# Refining a minibinder against an Amycolatopsis mobile element protein

Our target was a mobile element protein from Amycolatopsis, or possibly one domain of it: MGSLPPLADLTALARQAGRDVADPAVADALAAASARFRGAVRHPVSRVADDEIWLDGHGGTVLFLPTAPVLAVATVEVRGQAVTDYTWSRDGVLRRRACWPDELNAIRVVYTHGHDPIPDDVADAVLTEARYVLTVQPGVSAMTVGGESVSYTTPDAEMPLSWTTAVEAHRLNHGDQA

We started from this 72-residue minibinder: SLSKEEQKKEFLEVMDMLIKGKAPDYAPLLYLREALKVLMGVDAEEAEKMVEKVLPKKRKKLKKIVKEIKNQ

Modelled complex:
Amino acid sequence: MGSLPPLADLTALARQAGRDVADPAVADALAAASARFRGAVRHPVSRVADDEIWLDGHGGTVLFLPTAPVLAVATVEVRGQAVTDYTWSRDGVLRRRACWPDELNAIRVVYTHGHDPIPDDVADAVLTEARYVLTVQPGVSAMTVGGESVSYTTPDAEMPLSWTTAVEAHRLNHGDQA
Amino acid sequence: SLSKEEQKKEFLEVMDMLIKGKAPDYAPLLYLREALKVLMGVDAEEAEKMVEKVLPKKRKKLKKIVKEIKNQ
């Protein structure tokens, strides 16, 4: 498991915040904002090459890949045997006229997904959050109080409209409204 | 590219999976929106509203939409 790249440009953050690009607080703020955006949309957003997954079949002609946009599908195996009698879509639909077997964990897929470059709305939302983190937590230090680190983050319900709009645009599933 | 009849068959298959709880993730909402646009002749905004009405908590509405599509 390698670390995921930041969702915006580190040099742009440093310039916008008036900070040295080598300052570890700048890199840490960008990493935190990137991780927060990924948690909100529930996928990496950035390009992931040759991601390997195992899917259950349900006896029908359709399966869903868990992450989109899909850029390429390198391999599909049914019960360990490579097949080529399928199609796929950017939205993550796998179709097979011969059907997928009604069998748990029977389908192995190796595919590439995500964005390269990072969409502008995502990058802008992440930069804005990262600048806010630097402004309210300069130097990003763990001031230990009773053995605990103290941090200050905006509650999800109070995130700016640009953030919530970008999250909604890039969330792969409209999950339950909680 | 699927014909309208092939799209209808595929849509009904997907909805059956959702109703029976055999789609462990939410189905790709973009797929459902696009299918509704083709099958019911609605624009993107109306399709999105219909998809939101059929979230897992509202399985009765899901079954109603499936019935309307089957009767076309």

Everything said here about binding, structures and outcomes alike, comes from computational prediction rather than measurement.

The site centred on the target's strand residues V62, F64 and V93, a hydrophobic patch bordered by loops and by two arginines, R95 and R97. In the binder's first helix, E6 and E10 formed salt bridges with R97 and R95 respectively, and E13 hydrogen-bonded to target T61 and V62. Binder V14, A27, P28 and Y31 gathered around F64, while binder Y26, L29 and L55 reached target N173 and H174.

Each variant carried one binder replacement and was compared with the current lead, initially the starting design.

## 1. A27I

A27I scored level with the current lead. In the loop after the binder's first helix, alanine had rested against target F64. Isoleucine kept that contact, and its backbone gained a hydrogen bond to target N173. A larger hydrophobic side chain evidently fitted, but with no advantage in this setting, we kept alanine.

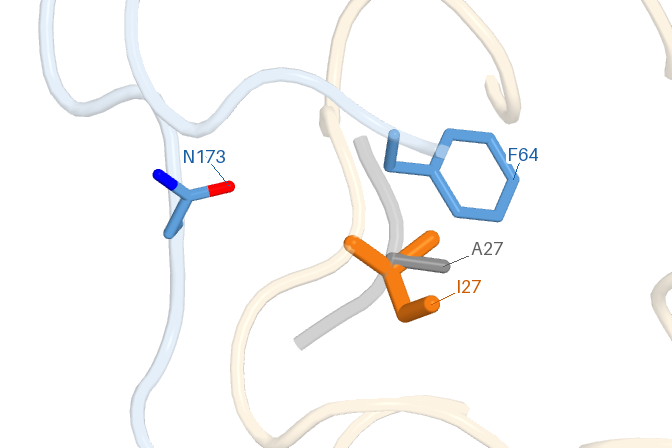
A27I is shown with target F64 and N173, with the old side chain gray, the new one orange and the target's residues blue. The close-ups each come from a single predicted structure, whose polar contacts are dashed; some don't hold up in repeat predictions, and the text doesn't count them.

## 2. Y26L

Y26L left predicted affinity essentially unchanged. The tyrosine in this binder loop had leaned on target N173, whereas leucine lay against target P66. Leucine is a reasonable partner for a proline ring, so one contact may simply have paid for the other.

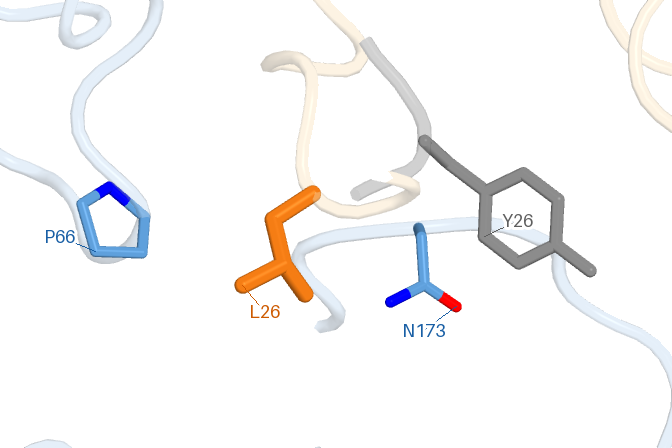
Y26L is shown with target P66 and N173, the old binder overlaid on the new pose.

## 3. L29T

With L29T, the score was about the same. Leucine in the binder's second helix had touched target N173, and the shorter threonine found no lasting partner. Binder M17, Y26 and L55 also lost their contacts with target H58, N173 and H174 respectively. Apparently these contacts around the rim contributed little.

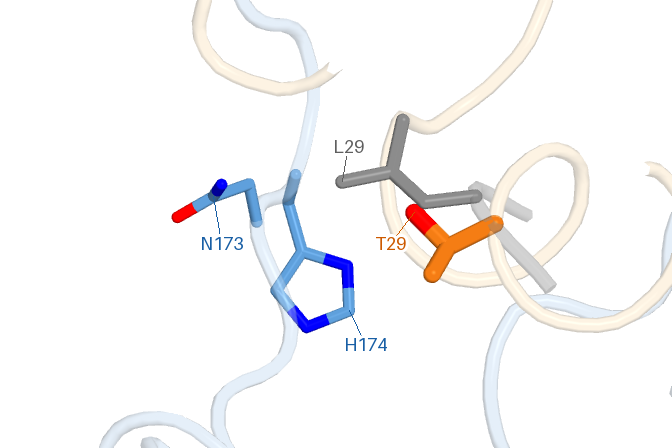
L29T is shown with target N173 and H174.

## 4. P28D

P28D was a poorer predicted binder than the current lead. The loop proline had sat against target F64, but with aspartate there was no reliable model of the complex. A negative charge beside a hydrophobic patch could have been costly, as could losing proline's restraint on the loop. We could not separate those explanations, and proline stayed.

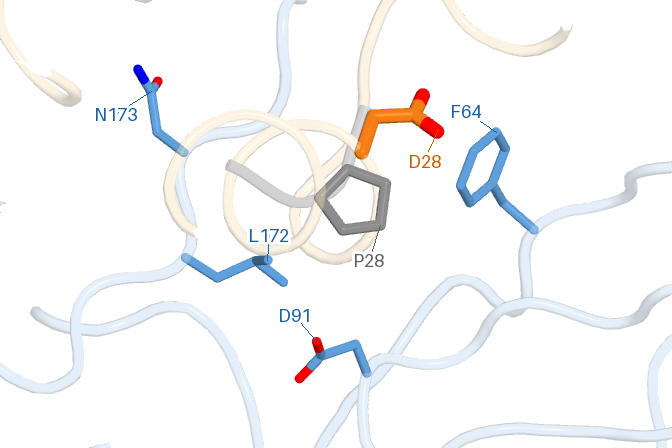
P28D is shown with target F64, D91, L172 and N173.

## 5. R33Q

R33Q made no real difference to predicted affinity. Neither arginine nor glutamine at this second-helix position held a contact with the target. The binder shifted, and its L55 left target H174, but the positive charge seemed dispensable.

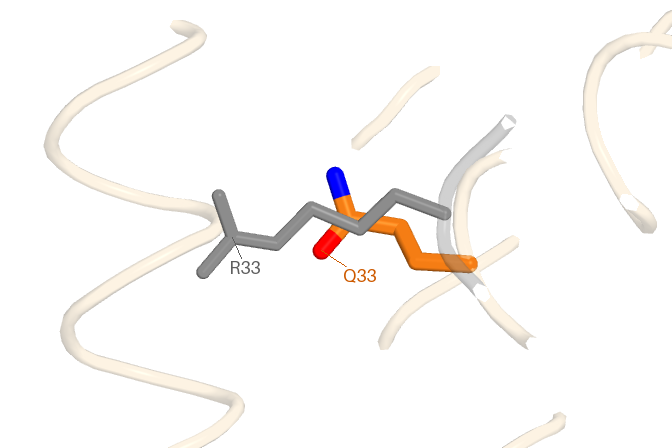
R33Q is shown with the old binder overlaid on the new pose and no target residue near enough to draw.

## 6. L30N

L30N scored alongside the current lead. Leucine in the second helix had only grazed target D91, while asparagine settled against it. A polar amide is a plausible neighbour for aspartate, but no hydrogen bond appeared, and binder L55 again lost target H174. The closer contact brought no net benefit.

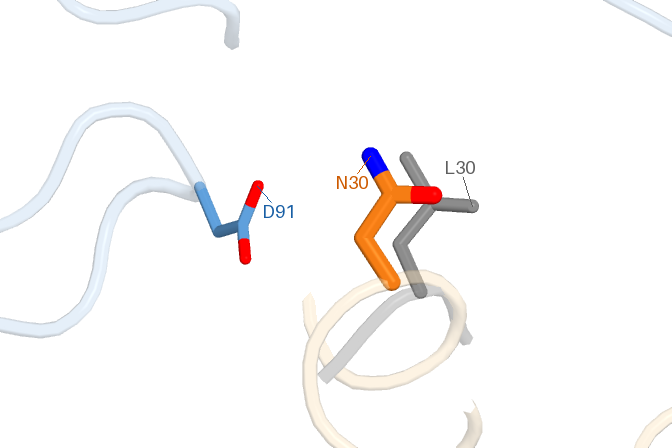
L30N is shown with target D91.

## 7. P56V

Predicted affinity held steady with P56V. Proline in the binder's fourth helix had no persistent target contact, and neither did valine. Exchanging proline's rigid ring for a branched side chain seemed to matter little here.

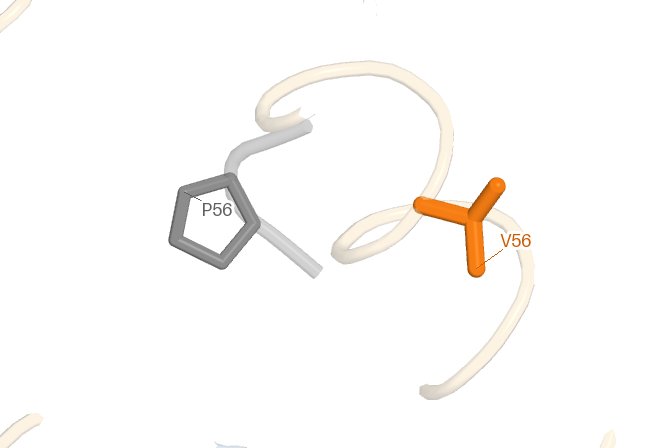
P56V is shown with the old binder overlaid on the new pose and no target residue in range.

## 8. R33Y

R33Y was a comparable predicted binder to the current lead. Like arginine, tyrosine stayed off the target, although the pose moved. Binder M17 gained target F64, and binder D25 met target N173, including a hydrogen bond between their backbones. Meanwhile, binder K22 lost its hydrogen bond to H58, and binder Y26 and L55 lost N173 and H174. These exchanges appeared to cancel, and we still had the starting design as our lead.

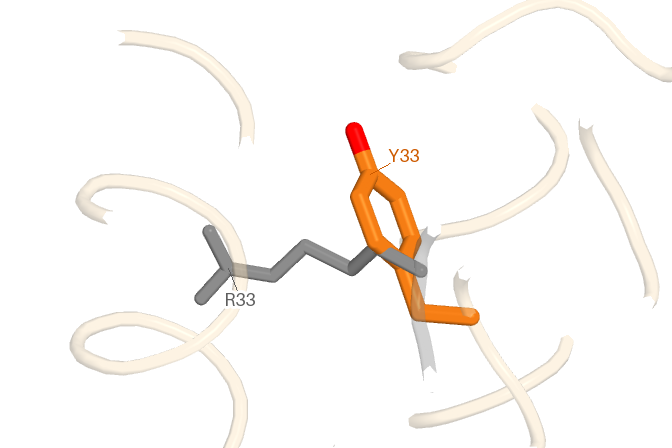
R33Y is shown with the old binder overlaid on the new pose and no target residue close by.

## 9. K61I

K61I produced a large increase in predicted affinity. Lysine in the fourth helix had made no stable target contact, whereas isoleucine packed against target G175. Glycine leaves its backbone exposed, so a hydrophobic side chain can approach closely.

The whole binder also repositioned. Its K22 gained a salt bridge with target D102 and its P28 reached target D91, although its L55 left H174 and its D25 came near the like-charged target D176. The benefit may have owed as much to this new seating as to isoleucine's own contact. This variant became the current lead.

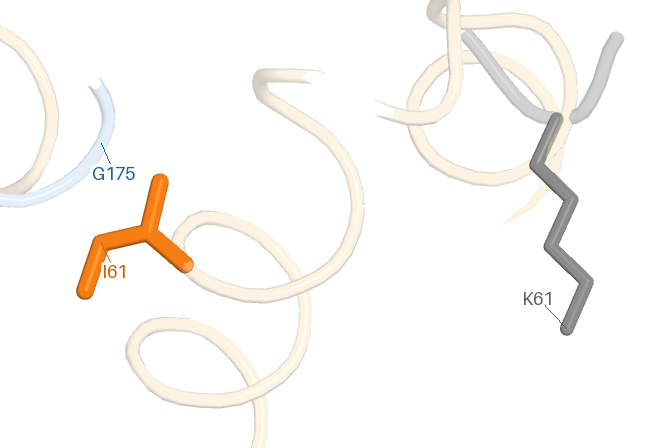
K61I is shown with target G175, the old binder overlaid on the new pose.

## 10. E13R

E13R scored far below the current lead. Glutamate in the first helix had packed on target G60 and hydrogen-bonded to T61, including its backbone. With arginine, no trustworthy pose emerged. Arginine is longer, positively charged and a hydrogen-bond donor, so it probably could not replace a carboxylate that accepted bonds from this loop.

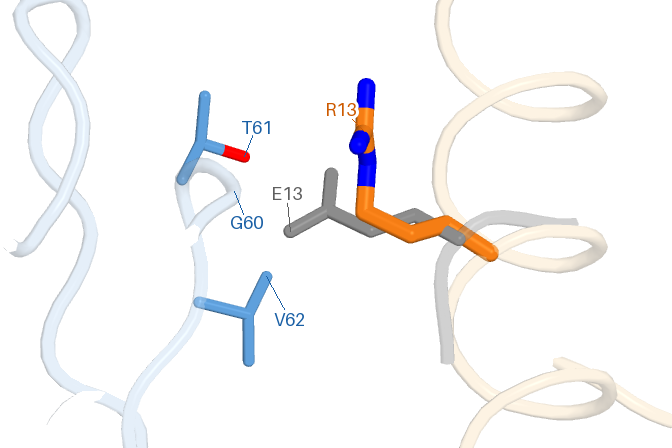
E13R is shown with target G60, T61 and V62.

## 11. Y31W

Predicted affinity decreased sharply with Y31W. Tyrosine in the second helix had packed against target F64 and V93, and tryptophan touched the same pair. The only contact lost was between binder P28 and target D91, which hardly explained so large a drop. Perhaps the broader ring fitted this part of the patch awkwardly.

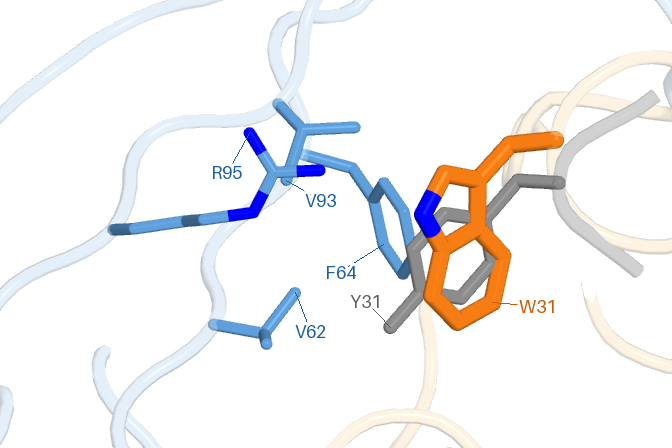
Y31W is shown with target V62, F64, V93 and R95.

## 12. E13Q

E13Q scored below the current lead. Glutamine preserved glutamate's hydrogen bonds to target T61 but lost the packing on G60. Elsewhere, binder D25 moved away from target D176 and onto G175, and binder P28 left D91. Taken with the arginine variant, this suggested that charge mattered at position 13: a neutral amide made similar, probably weaker bonds, and a long positive side chain did worse still.

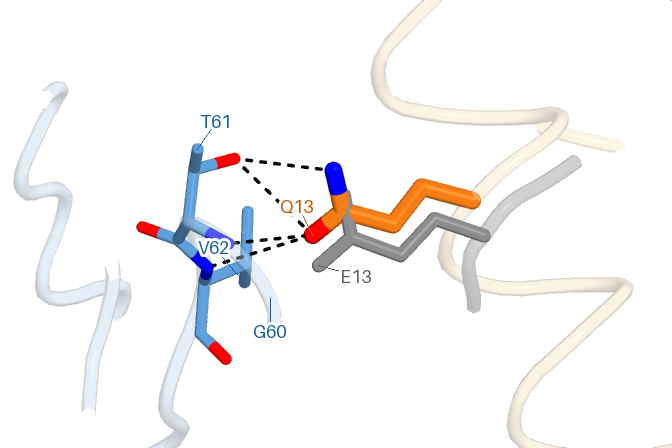
E13Q is shown with target G60, T61 and V62.

## 13. K58L

K58L was a much poorer predicted binder. This fourth-helix lysine had only brushed target G175 and D176, and leucine kept no contact at all. The pose shifted, breaking binder K22's salt bridge with D102 and separating binder Y26 from L65 and P28 from F64. New contacts from binder E13, M17 and Y26 did not compensate. Lysine's charge near the acidic D176 may have helped orient the binder.

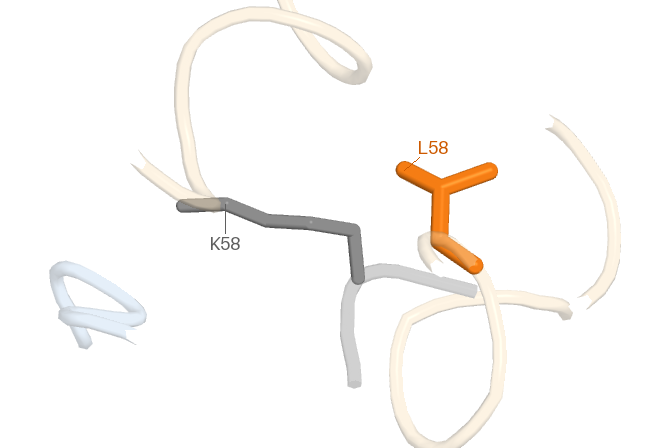
K58L is shown with the old binder overlaid on the new pose and no target residue near enough to draw.

## 14. L29R

L29R scored about the same as the current lead. Binder L29 had by now been resting on target H174, while arginine just skimmed target L172. Binder D25 moved away from D176, and P28 lost D91. As with threonine earlier, giving up the leucine cost little, suggesting a tolerant position at the edge of the interface.

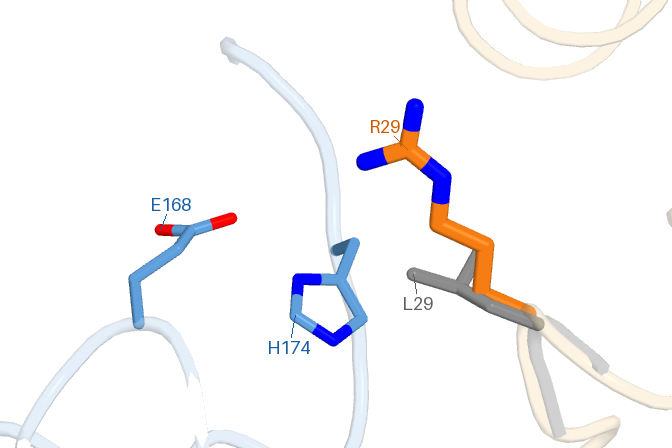
L29R is shown with target E168 and H174.

## 15. A27I

A27I, now combined with K61I, increased predicted affinity. Isoleucine packed on target F64 as alanine had, but offered more hydrophobic surface. Around it, binder Y26 gained a hydrogen bond to the F64 backbone, P28 released F64 and D91, and D25 drew away from the like-charged D176.

This same replacement had been neutral in the starting design, so its value apparently depended on the setting that K61I created. We carried both forward as the current lead.

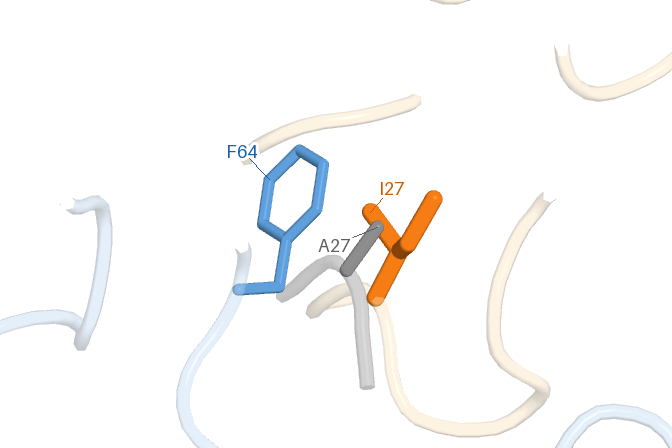
A27I is shown with target F64.

## 16. L39F

With L39F, predicted affinity fell steeply. Neither side chain at this second-helix position held a target contact, yet the binder moved. Its L2 left target R95, its E6 lost the salt bridge with R97, and its Y26 lost the hydrogen bond to F64. Binder E13 gained V62, and M17 and A23 gained F64, without making up the loss. The bulkier ring may have disturbed the packing of the binder's own helices.

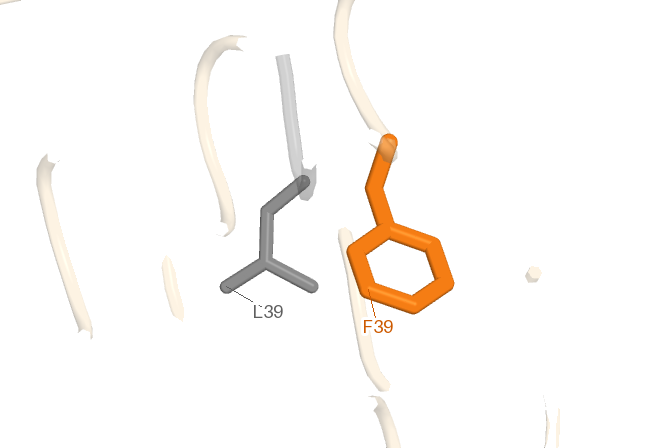
L39F is shown with the old binder overlaid on the new pose and no target residue in range.

## 17. I27W

I27W scored well below the current lead, a large loss. Tryptophan packed on target F64 as isoleucine had, and even added backbone hydrogen bonding to target N173. Those contacts did not explain the outcome. Since alanine and isoleucine had both been accommodated, tryptophan may simply have been too bulky for this loop position.

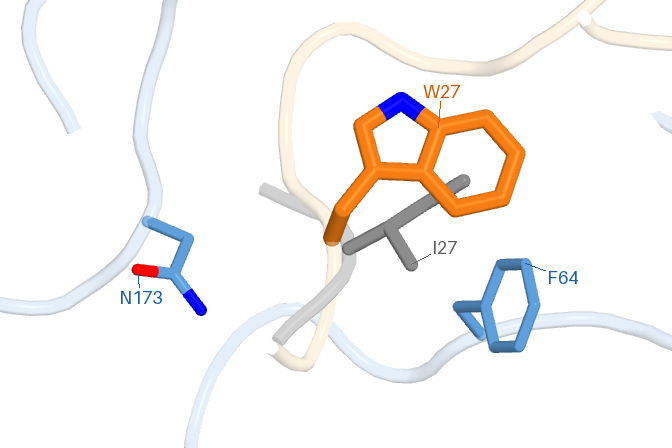
I27W is shown with target F64 and N173.

## 18. M50L

M50L gave no appreciable change in predicted affinity. Neither methionine nor leucine in the binder's third helix engaged the target. This conservative hydrophobic exchange seemed tolerated but offered nothing, so methionine stayed.

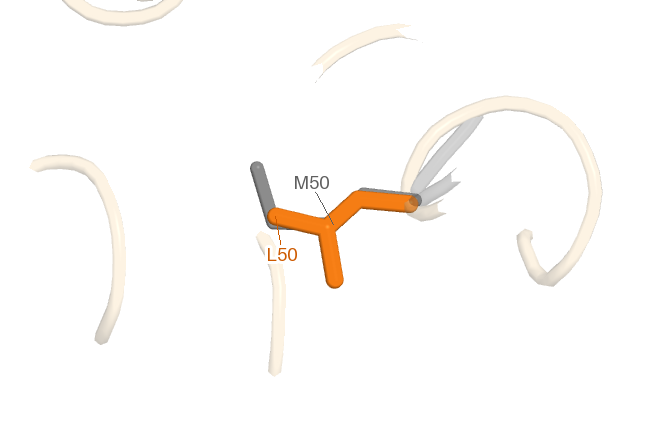
M50L is shown with no target residue close enough to draw.

## What this target wanted from a binder

The best design was A27I/K61I, a far better predicted binder than the start, with a confidently modelled interface: SLSKEEQKKEFLEVMDMLIKGKAPDYIPLLYLREALKVLMGVDAEEAEKMVEKVLPKKRKILKKIVKEIKNQ

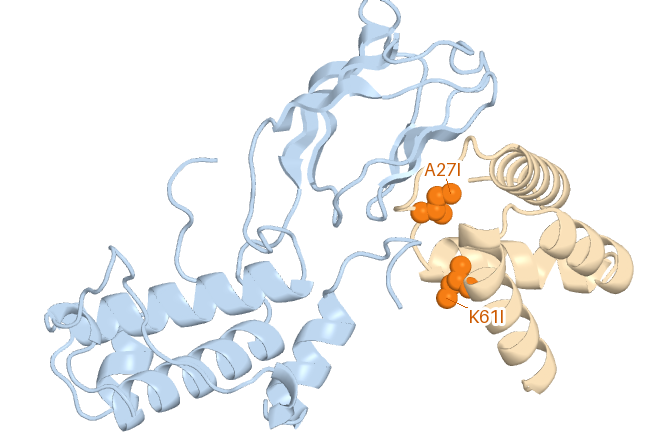
The final complex is shown with the target pale blue, the binder pale orange and the side chains that differ from the start as orange spheres.

The predictions favored hydrophobic cover of the right size over target F64. Binder V14, P24, Y26, I27 and Y31 all packed there, with Y31 also reaching V93 and Y26 extending to L65 and P66. Isoleucine did best at position 27, and tyrosine beat tryptophan at 31.

Along the first helix, the models favored glutamate at position 13, bonded to target T61 and V62. Binder E6 and E10 retained their salt bridges with target R97 and R95, although we never replaced either.

In the fourth helix, the predictions favored lysine at 58, beside target G175, and isoleucine at 61. Binder I61 had no steady target contact in the final model, so its benefit may have been indirect. Positions 29 and 33 tolerated varied chemistry.

What the predictions disfavored was tryptophan at binder position 27 or 31, aspartate at 28, phenylalanine at 39, and losing the charge at 13 or 58. Extra contacts alone did not guarantee a better predicted binder.